Problems in binding: a nanobody against a GrpE protein

The target is a GrpE protein from Flavobacteriaceae, and the chain used here may be only one domain of it. GrpE proteins are best known for helping the chaperone DnaK exchange its nucleotide.

The target sequence: MKEILNQLYEIEQKSIKNEITLFDRNLKRLFHEIEEQGFFIKNPIGEKFSELRTDIDATLMKDLGPKSKITKVLKPIIYKKEGTEVIIIQRGVAIVE

The site lies mostly on two helical stretches, with the loop between them and a strand nearby. Its surface is mixed. Ile16, Leu27 and Phe31 offer nonpolar patches, Glu12 and Asp24 carry negative charge, and Arg25 and Lys28 carry positive charge. The binder is a nanobody, which reaches its target mainly through three variable loops, CDR1, CDR2 and CDR3. Its residues are numbered sequentially along the chain shown.

The starting binder: QVQLVESGGGLVQAGGSLRLSCAASGIIFRRYDMAWYRQDPGKQRALVARIDDEGSTNYDDSVKGRFTISRDNAKNTVHLQMNSLKPEDTAVYYCNAKYIFRSLDYWGQGTQVTVSS

A model of the two together, with the target as the first chain:
């Protein structure tokens, strides 16, 4: 399941980078269907980073400080909702500067 | 940087009209559902009107027939035409953009609408 979700995310990112909107209805349906199954994908680009975060596997390009931010995302964060619980099934893989 | 900038608010007499505009930048506009919300002091924001990425509209019952939401994808703008204004329409109005693929929202700064008797 994670592998399928990572491919869906990559397709979305490529569509943004290349401004391709031809498949937007298909993407909208796919994201809707994964959310119906309890899966949520998050792109943490630009968010603050600190050692307290448990949802990111970070590569630090410099020492951590109050201005440390996620500058590149290699893999998104993926959540699974099961009843009232939210479980991280994939930590984001990111570069922090 | 994503920005939503509202304009067109102000003071108007009951029975009058206003047209609110929201200009979006930093997004692929056609990938967002657009909406207008209002906020009364001490209350949560409430949906007034919504227009989805395909142009389908939805309105709060209190504004049906008086307000019209529209979007211009070429200009990256959404509008709220407010006709037959009533004093109870007085509120701060916010532009909202909701991404169509997953949970992601942006908000404007708000514009004041005041309807006097």
């Amino acid at each position: 399941m994670k592998e399928i979700l990572n491919q869906l995310y990559e397709i979305e990112q490529k569509s943004i980078k290349n401004e391709i909107t031809l498949f937007d209805r298909n993407l909208k349906r796919l994201f809707h269907e994964i959310e119906e199954q309890g899966f949520f994908i998050k792109n943490p680009i630009g968010e603050k980073f600190s050692e307290l975060r448990t949802d990111i596997d970070a590569t630090l390009m410099k020492d951590l400080g109050p201005k440390s931010k996620i500058t590149k995302v290699l893999k998104p964060i993926i959540y699974k909702k099961e009843g009232t619980e939210v479980i991280i099934i994939q930590r984001g893989v990111a570069i922090v500067e | 940087q994503v920005q939503l900038v509202e304009s067109g608010g102000g003071l108007v007499q009951a029975g009058g009209s206003l047209r609110l505009s929201c200009a979006a930048s930093g997004i692929i506009f056609r990938r967002y559902d657009m909406a207008w919300y209002r906020q009364d002091p001490g209350k949560q924001r409430a949906l007034v009107a919504r227009i989805d990425d395909e142009g389908s509209t939805n309105y709060d019952d209190s504004v049906k027939g008086r307000f019209t939401i529209s979007r211009d994808n070429a200009k990256n703008t959404v509008h709220l035409q407010m006709n037959s204004l009533k004093p109870e329409d007085t509120a701060v109005y916010y532009c909202n953009a909701k991404y169509i693929f997953r949970s992601l929202d942006y908000w404007g700064q708000g514009t004041q609408v005041t309807v006097s008797s």

All structures and binding outcomes described here come from computation; nothing has been measured. Each mutant is compared with the reference, meaning the best design so far, and replaces it only if binding is predicted to improve.

1. Take the starting design as the reference. What happens with serine in place of Arg30 and lysine in place of Arg31 in CDR1, together with histidine in place of Tyr99 and serine in place of Phe101 in CDR3? Result: the mutant is predicted to weaken binding by a large margin, and the reference stays. In the reference, Arg31 hydrogen-bonds to the target's Ser15 and the backbone of its Ile20, and forms a salt bridge with its Asp24. Arg30 packs against the target's Thr21, Tyr99 hydrogen-bonds to its Glu12, and Phe101 rests among its Glu12, Asp24, Leu27, Lys28 and Phe31. The model cannot place the mutant reliably, so its new contacts are unknown. Small, polar serine probably fills the place of Phe101 poorly, but four mutations arrive together and none can be singled out.

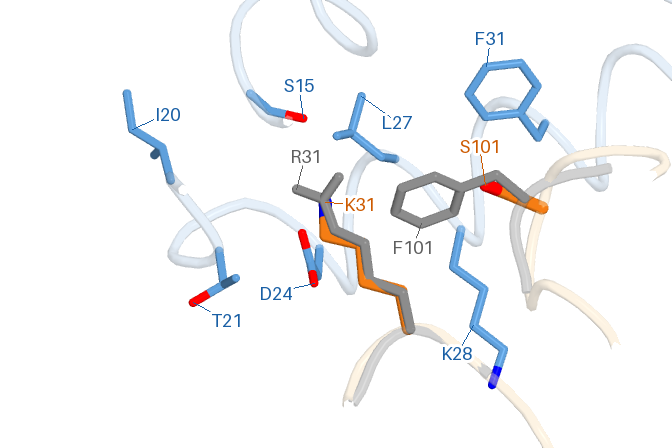
Phe101 to serine and Arg31 to lysine, with the variant laid onto the earlier design's pose (old side chains gray, new ones orange, target residues blue), near the target's Ser15, Asp24, Leu27 and Phe31. Dashes in these pictures mark polar contacts in a single prediction; the text goes by what most predictions agree on, which may be fewer bonds.

2. From the same reference, how does a mutant fare with histidine in place of Arg31, tyrosine in place of Asp53 in CDR2, and tyrosine in place of Phe101 and leucine in place of Arg102 in CDR3? Result: a large loss of binding is predicted, so the reference is kept. Asp53 forms a salt bridge with the target's Lys28, while Arg102 pairs with its Glu12 and packs against its Phe31. Arg31 and Phe101 make the contacts described above. Again no dependable pose emerges. One likely factor is charge, since leucine and tyrosine cannot form the salt bridges of Arg102 and Asp53, though the four mutations cannot be separated.

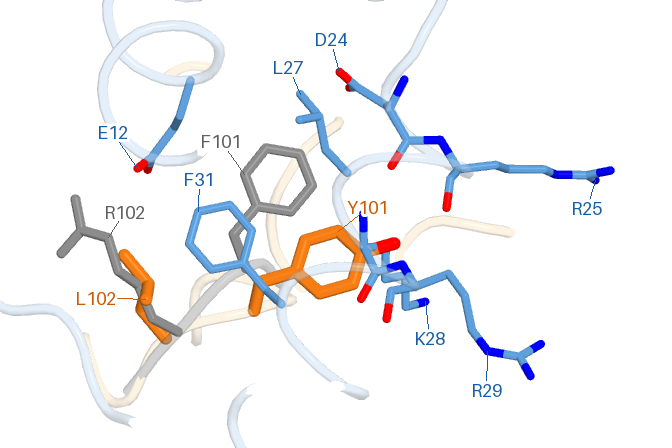
Phe101 to tyrosine and Arg102 to leucine, with the variant laid onto the earlier design's pose, near the target's Glu12, Asp24, Leu27, Lys28 and Phe31.

3. What does proline in place of Glu54, in CDR2, do on its own? Result: binding is predicted to stay about the same, and the reference is not replaced. Glu54 forms a salt bridge with the target's Arg25, and proline finds no steady partner. Asp53 also loses its salt bridge with the target's Lys28, and Arg31 no longer packs on its Asp24. In return, Arg31 hydrogen-bonds to the backbone of the target's Ser15, Arg102 to the backbone of its Ile41, and the backbone of Ser103 to its Glu35. These gains may roughly offset the losses.

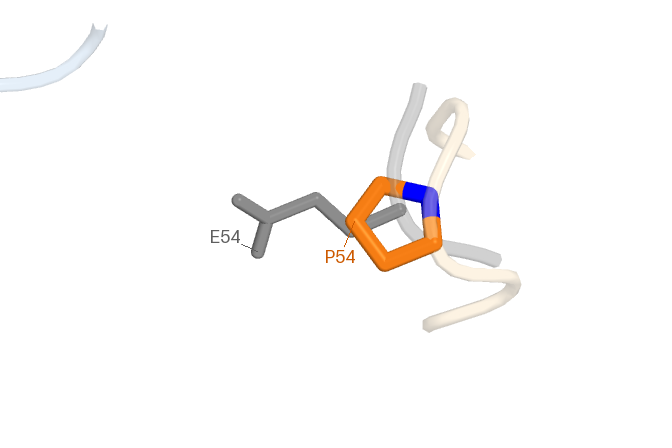
Glu54 to proline, with the old binder laid onto the new pose and no target residue close enough to be drawn.

4. In CDR1, what follows from glycine in place of Ile28? Result: the mutant is predicted to strengthen binding and becomes the new reference. Ile28 packs on the target's Ile16, a contact that glycine, with no side chain, all but gives up. Arg31 now packs on Ile16 instead, and Arg102 hydrogen-bonds to the backbone of the target's Ile41. Less welcome, Asp53 sits close to the target's Asp24, which carries the same charge. The smaller residue may leave room for Arg31 to take over at Ile16.

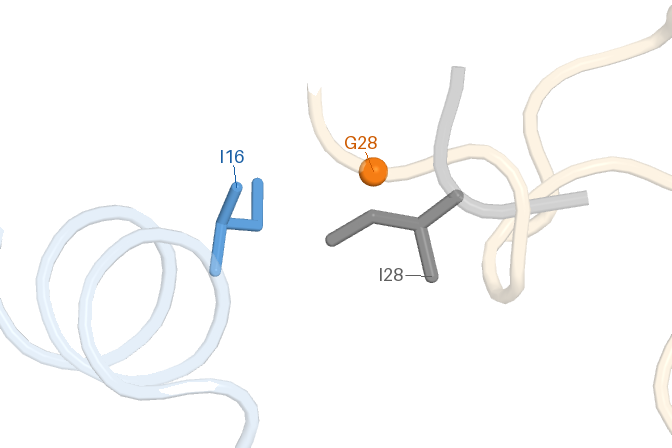
Ile28 to glycine, near the target's Ile16.

5. Ile100 sits in CDR3. How does leucine, its isomer, perform in its place? Result: far weaker binding is predicted, and the reference stands. Ile100 packs on the target's Lys28, whereas the mutant has no reliable pose in which to look for a replacement contact. Leucine is equally nonpolar and equal in size, so the difference may lie in where the side chain branches. The single recorded contact does not explain so large a drop.

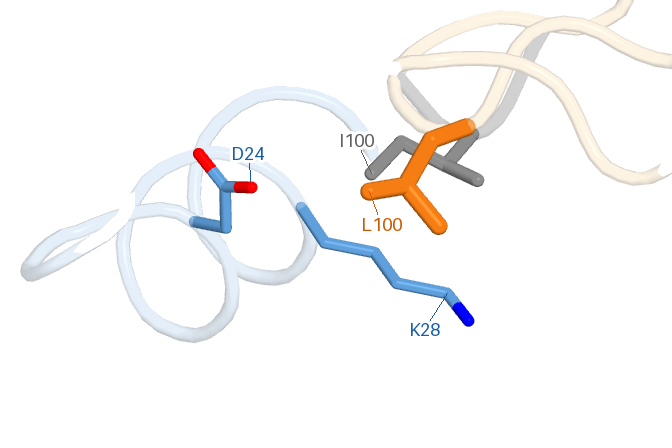
Ile100 to leucine, near the target's Asp24 and Lys28.

6. What if the residue at the same position is tryptophan in place of Ile100? Result: this mutant, too, is predicted to weaken binding greatly, and the reference is unchanged. The contact at stake is again the packing on the target's Lys28, and again the model settles on no trustworthy pose. Tryptophan is much bulkier than isoleucine and may simply not fit.

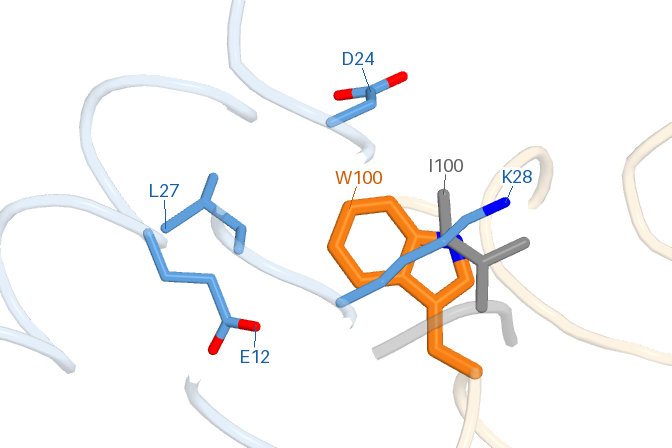
Ile100 to tryptophan, near the target's Glu12, Asp24, Leu27 and Lys28.

7. Is a positive charge at position 31 enough, or must it be arginine? Try lysine in place of Arg31 alone. Result: lysine is predicted to strengthen binding, and the mutant becomes the reference. Lys31 keeps the hydrogen bonds to the target's Ser15 and the backbone of its Ile20, the salt bridge with its Asp24, and the packing on its Ile16 and Asp24. It adds packing on Ser15 but loses the hydrogen bond to that residue's backbone. Elsewhere, Ile100 gains packing on Asp24, while Tyr99 and Arg102 lose packing on the target's Glu12 and Ile41. Lysine keeps the charge that suits Asp24, but the mixed changes do not show why it does better than arginine.

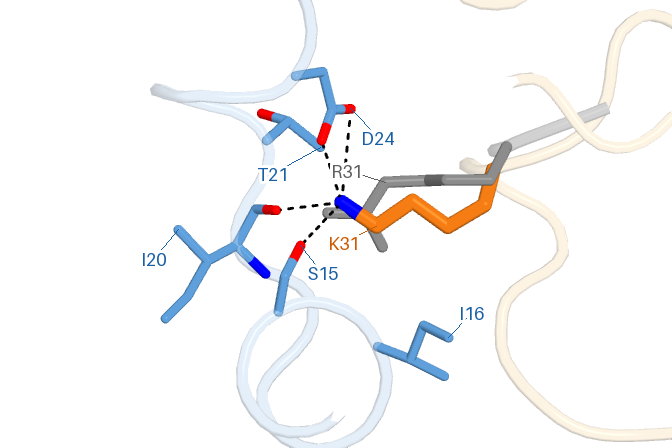
Arg31 to lysine, near the target's Ser15, Ile16, Ile20, Thr21 and Asp24.

8. Turn to CDR3. What does threonine in place of Tyr99 do? Result: binding is predicted to weaken greatly, so the reference remains. Tyr99 hydrogen-bonds to the target's Glu12 and packs on its Ile16; threonine has only slight contact with either. Lys31 and Phe101 also lose packing on the target's Asp24, and Ile27 moves from its Ile16 to its Lys17. Ser103 gains packing on the target's Ile41 and a backbone-to-backbone hydrogen bond with its Asn43. In this setting, threonine is probably too small to replace the aromatic side chain.

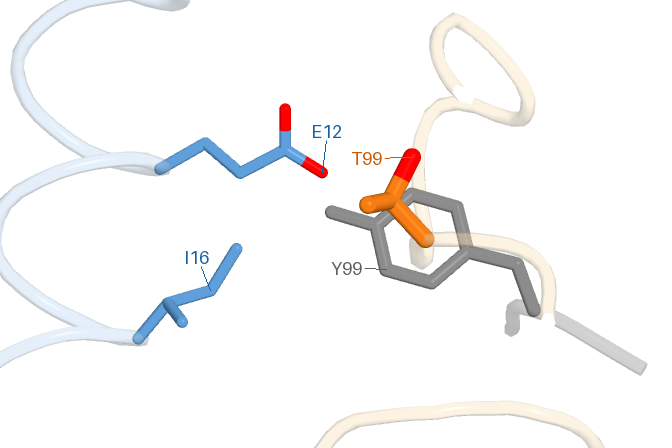
Tyr99 to threonine, near the target's Glu12 and Ile16.

9. How does aspartate in place of Glu54 compare, with the charge kept and the side chain shortened? Result: the mutant is predicted to weaken binding, and the reference is retained. Glu54's salt bridge with the target's Arg25 disappears, and aspartate has no steady contact. The shorter side chain may not reach. Yet proline gave up the same salt bridge at little predicted cost in an earlier reference, so this loss alone does not account for the result.

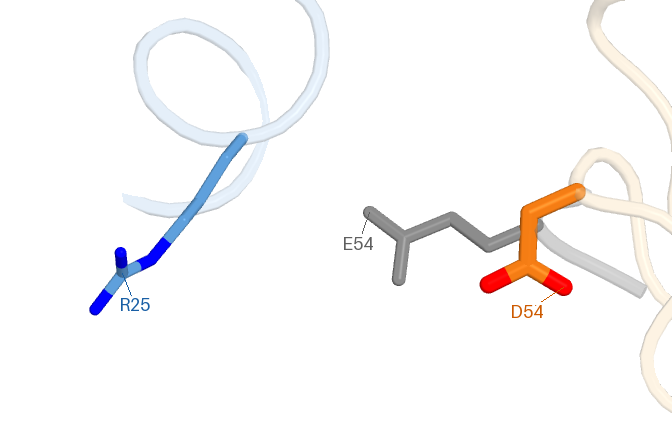
Glu54 to aspartate, near the target's Arg25.

10. Now combine four mutations: glutamate in place of Asp33 in CDR1, serine in place of Asp53 and aspartate in place of Glu54 in CDR2, and threonine in place of Tyr99 in CDR3. Result: the combination is predicted to strengthen binding and becomes the new reference. The whole pose shifts. Position 33 has no steady contact before or after. Asp53 had a salt bridge with the target's Lys28 but also sat near its Asp24; serine makes only slight contact with both. Asp54 now pairs with Lys28 instead of Arg25, and so does Asp52. Thr99 packs on the target's Ile16 but lacks tyrosine's hydrogen bond to its Glu12. Removing the like charge at position 53 may help, but the gain belongs to the set, not to any one member.

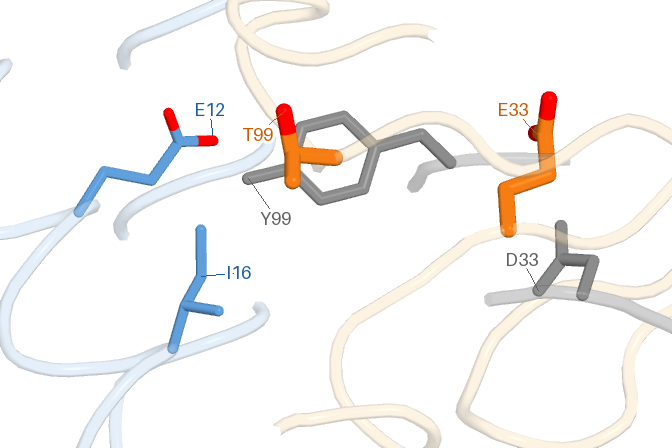
Tyr99 to threonine and Asp33 to glutamate, near the target's Glu12 and Ile16.

11. In the new reference, what does tyrosine in place of Arg30 bring? Result: a large weakening is predicted, and the reference holds. Arg30 packs on the target's Glu19 and Thr21. Tyrosine keeps both contacts and adds hydrogen bonds to Glu19 and its backbone. Elsewhere, however, Asp54 loses its salt bridge with the target's Lys28, and Phe101 leaves its Leu30 and Ile34, though it gains Ile41. Losing a positive charge beside Glu19 may matter, but the contacts at position 30 itself do not explain the result.

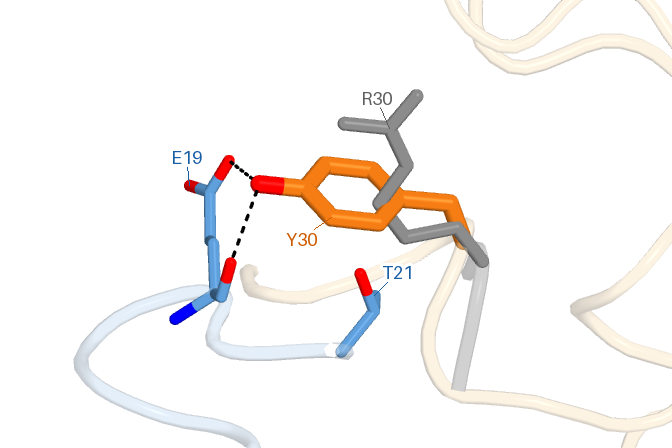
Arg30 to tyrosine, near the target's Glu19 and Thr21.

12. What is the effect of lysine in place of Tyr32, also in CDR1? Result: the mutant is predicted to bind far more weakly, and the reference stays. Tyr32 has only a slight contact with the target's Ile16, and the mutant yields no reliable pose. A charged side chain suits a nonpolar neighbour less well than an aromatic one, but so slight a contact cannot explain so large an effect.

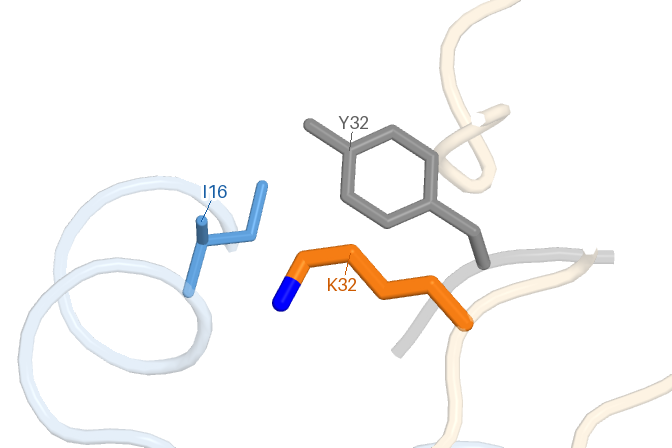
Tyr32 to lysine, near the target's Ile16.

13. What if tyrosine returns in place of Thr99, leaving the other mutations as they are? Result: binding is predicted to weaken greatly, and threonine remains in the reference. Tyr99 recovers its hydrogen bond to the target's Glu12 and packs on both Glu12 and Ile16, yet the pose shifts. Arg30 leaves the target's Thr21, Gln1 leaves its Ile45, and Ile27 trades its Lys17 for its Ile16. Phe101 gains packing on the target's Asp24 and Lys28. The larger side chain may force a less favorable arrangement here.

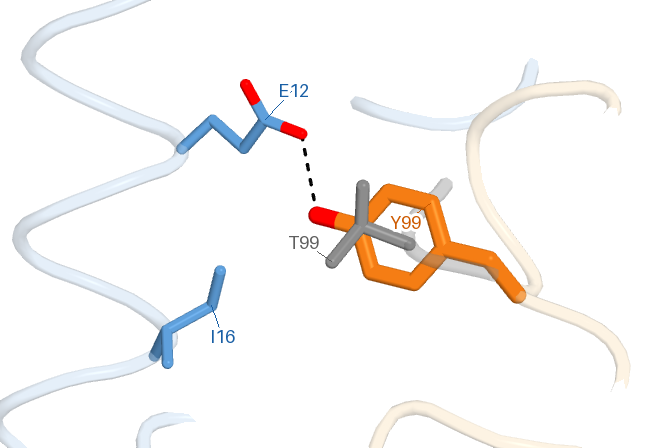
Thr99 to tyrosine, near the target's Glu12 and Ile16.

14. Position 31 has carried arginine and lysine. What does asparagine in place of Lys31 do? Result: it is predicted to weaken binding, so the reference is kept. Asparagine retains packing on the target's Ile16 and Glu19 and the hydrogen bond to the backbone of its Ile20. It loses the salt bridge with the target's Asp24, the hydrogen bond to its Ser15, and packing on Ser15 and Ile20. Ser103 also loses its hydrogen bond to the target's Gln13, while Ile27 and Phe101 gain packing on its Glu19 and Tyr9. The likely reason is that asparagine, being neutral, cannot form the salt bridge.

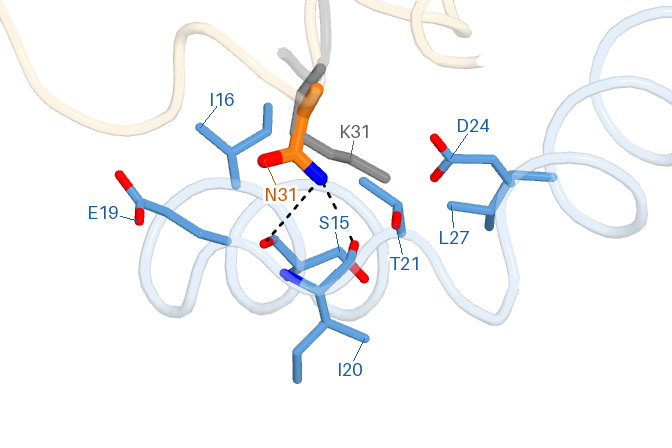
Lys31 to asparagine, near the target's Ser15, Ile16, Glu19, Ile20 and Asp24.

15. What comes of serine in place of Ile27 in CDR1, joined by leucine in place of Thr99, tyrosine in place of Phe101 and histidine in place of Arg102 in CDR3? Result: the mutant is predicted to weaken binding by a wide margin, and the reference is unchanged. The pose shifts. Ser27 makes only slight contact with the target's Ile16 and Lys17, while Leu99 still packs on Ile16. Tyr101 hydrogen-bonds to the target's Asp24 but gives up Phe101's packing on its Leu8, Leu30 and Ile34. His102 keeps its packing on the target's Phe31 and gains a hydrogen bond to its Glu12. The lost nonpolar contacts may outweigh the new polar ones, but the four mutations are not separated.

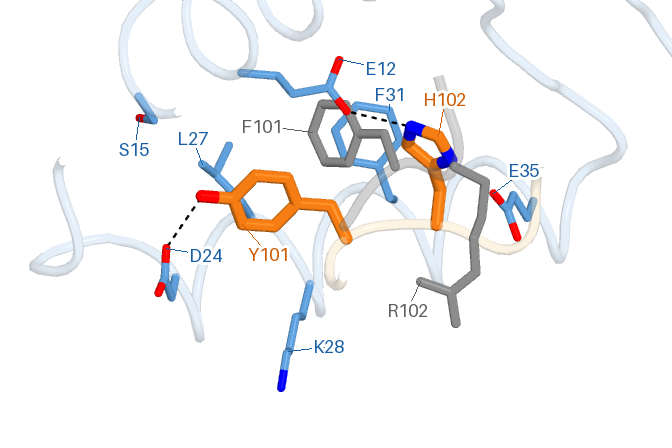
Phe101 to tyrosine and Arg102 to histidine, near the target's Glu12, Asp24, Lys28 and Phe31.

16. Finally, consider glutamate in place of Arg30, valine in place of Asp54, serine in place of Ile100 and glycine in place of Arg102. Result: much weaker binding is predicted, and the reference stands. Arg30 packs on the target's Glu19 and Thr21, and Asp54 forms a salt bridge with its Lys28. Ile100 packs on the target's Asp24, Leu27 and Lys28, and its backbone hydrogen-bonds to Glu12; Arg102 packs on Phe31. No reliable pose replaces these contacts. Glutamate would set a negative charge near Glu19, a plausible handicap, though no single mutation can be blamed.

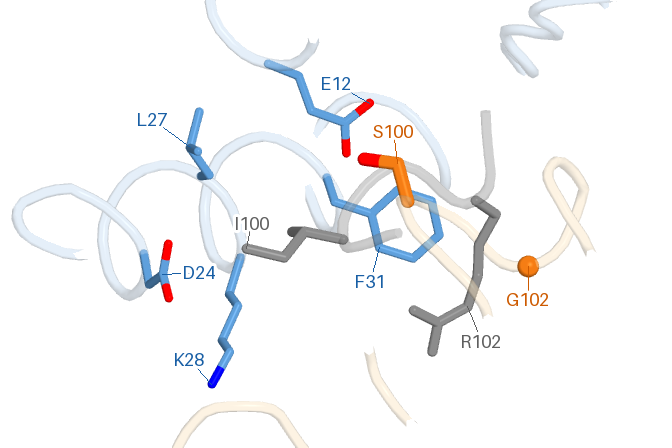
Ile100 to serine and Arg102 to glycine, with the variant laid onto the earlier design's pose, near the target's Glu12, Asp24, Leu27, Lys28 and Phe31.

The best design overall is the mutant from problem 10, which also carries Gly28 and Lys31 from problems 4 and 7. It is predicted to bind far more strongly than the starting design.

The final binder: QVQLVESGGGLVQAGGSLRLSCAASGIGFRKYEMAWYRQDPGKQRALVARIDSDGSTNYDDSVKGRFTISRDNAKNTVHLQMNSLKPEDTAVYYCNAKTIFRSLDYWGQGTQVTVSS

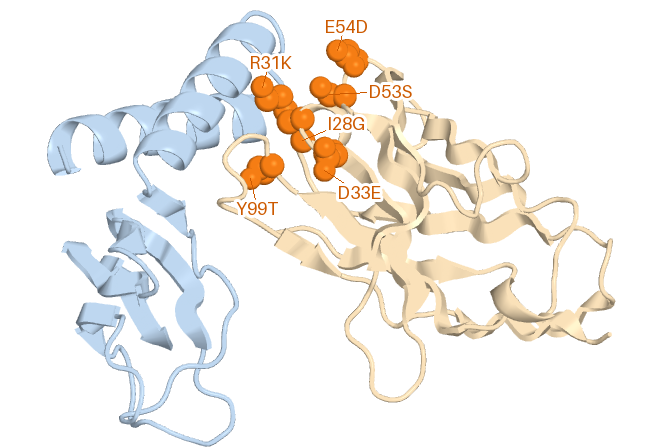
The whole final complex, with the target pale blue, the binder pale orange and the side chains that differ from the start shown as orange spheres.

What does this target want from a binder? The predictions favor a positive side chain at position 31, where lysine and arginine both reach the target's Asp24 and Ser15; lysine does better, and neutral asparagine does worse. At position 28, glycine is favored over isoleucine. At position 100, isoleucine is favored, and even leucine is costly, so changes of shape there are best avoided. Arg30 and Tyr32 are also worth keeping: tyrosine at 30 and lysine at 32 each bring a large predicted loss, for reasons the contacts leave unclear.

Phe101 lies against the nonpolar patch formed by the target's Leu8, Leu27, Leu30, Phe31 and Ile34, which suits a large aromatic side chain. Arg102 packs on Phe31 nearby. Every mutant that changes either residue fares far worse, but always alongside other mutations, so the case for keeping them is suggestive rather than proven.

In CDR2, acidic residues at 52 and 54 suit the target's Lys28 in the final pose, while serine at 53 avoids crowding its Asp24 with like charge. The value of aspartate at 54 depends on its surroundings, since alone it is predicted to weaken binding. The same holds for position 99: threonine fails in one setting and is favored over tyrosine in another. Such positions are best judged together with their neighbours, and a new hydrogen bond is not by itself a sign of a better binder.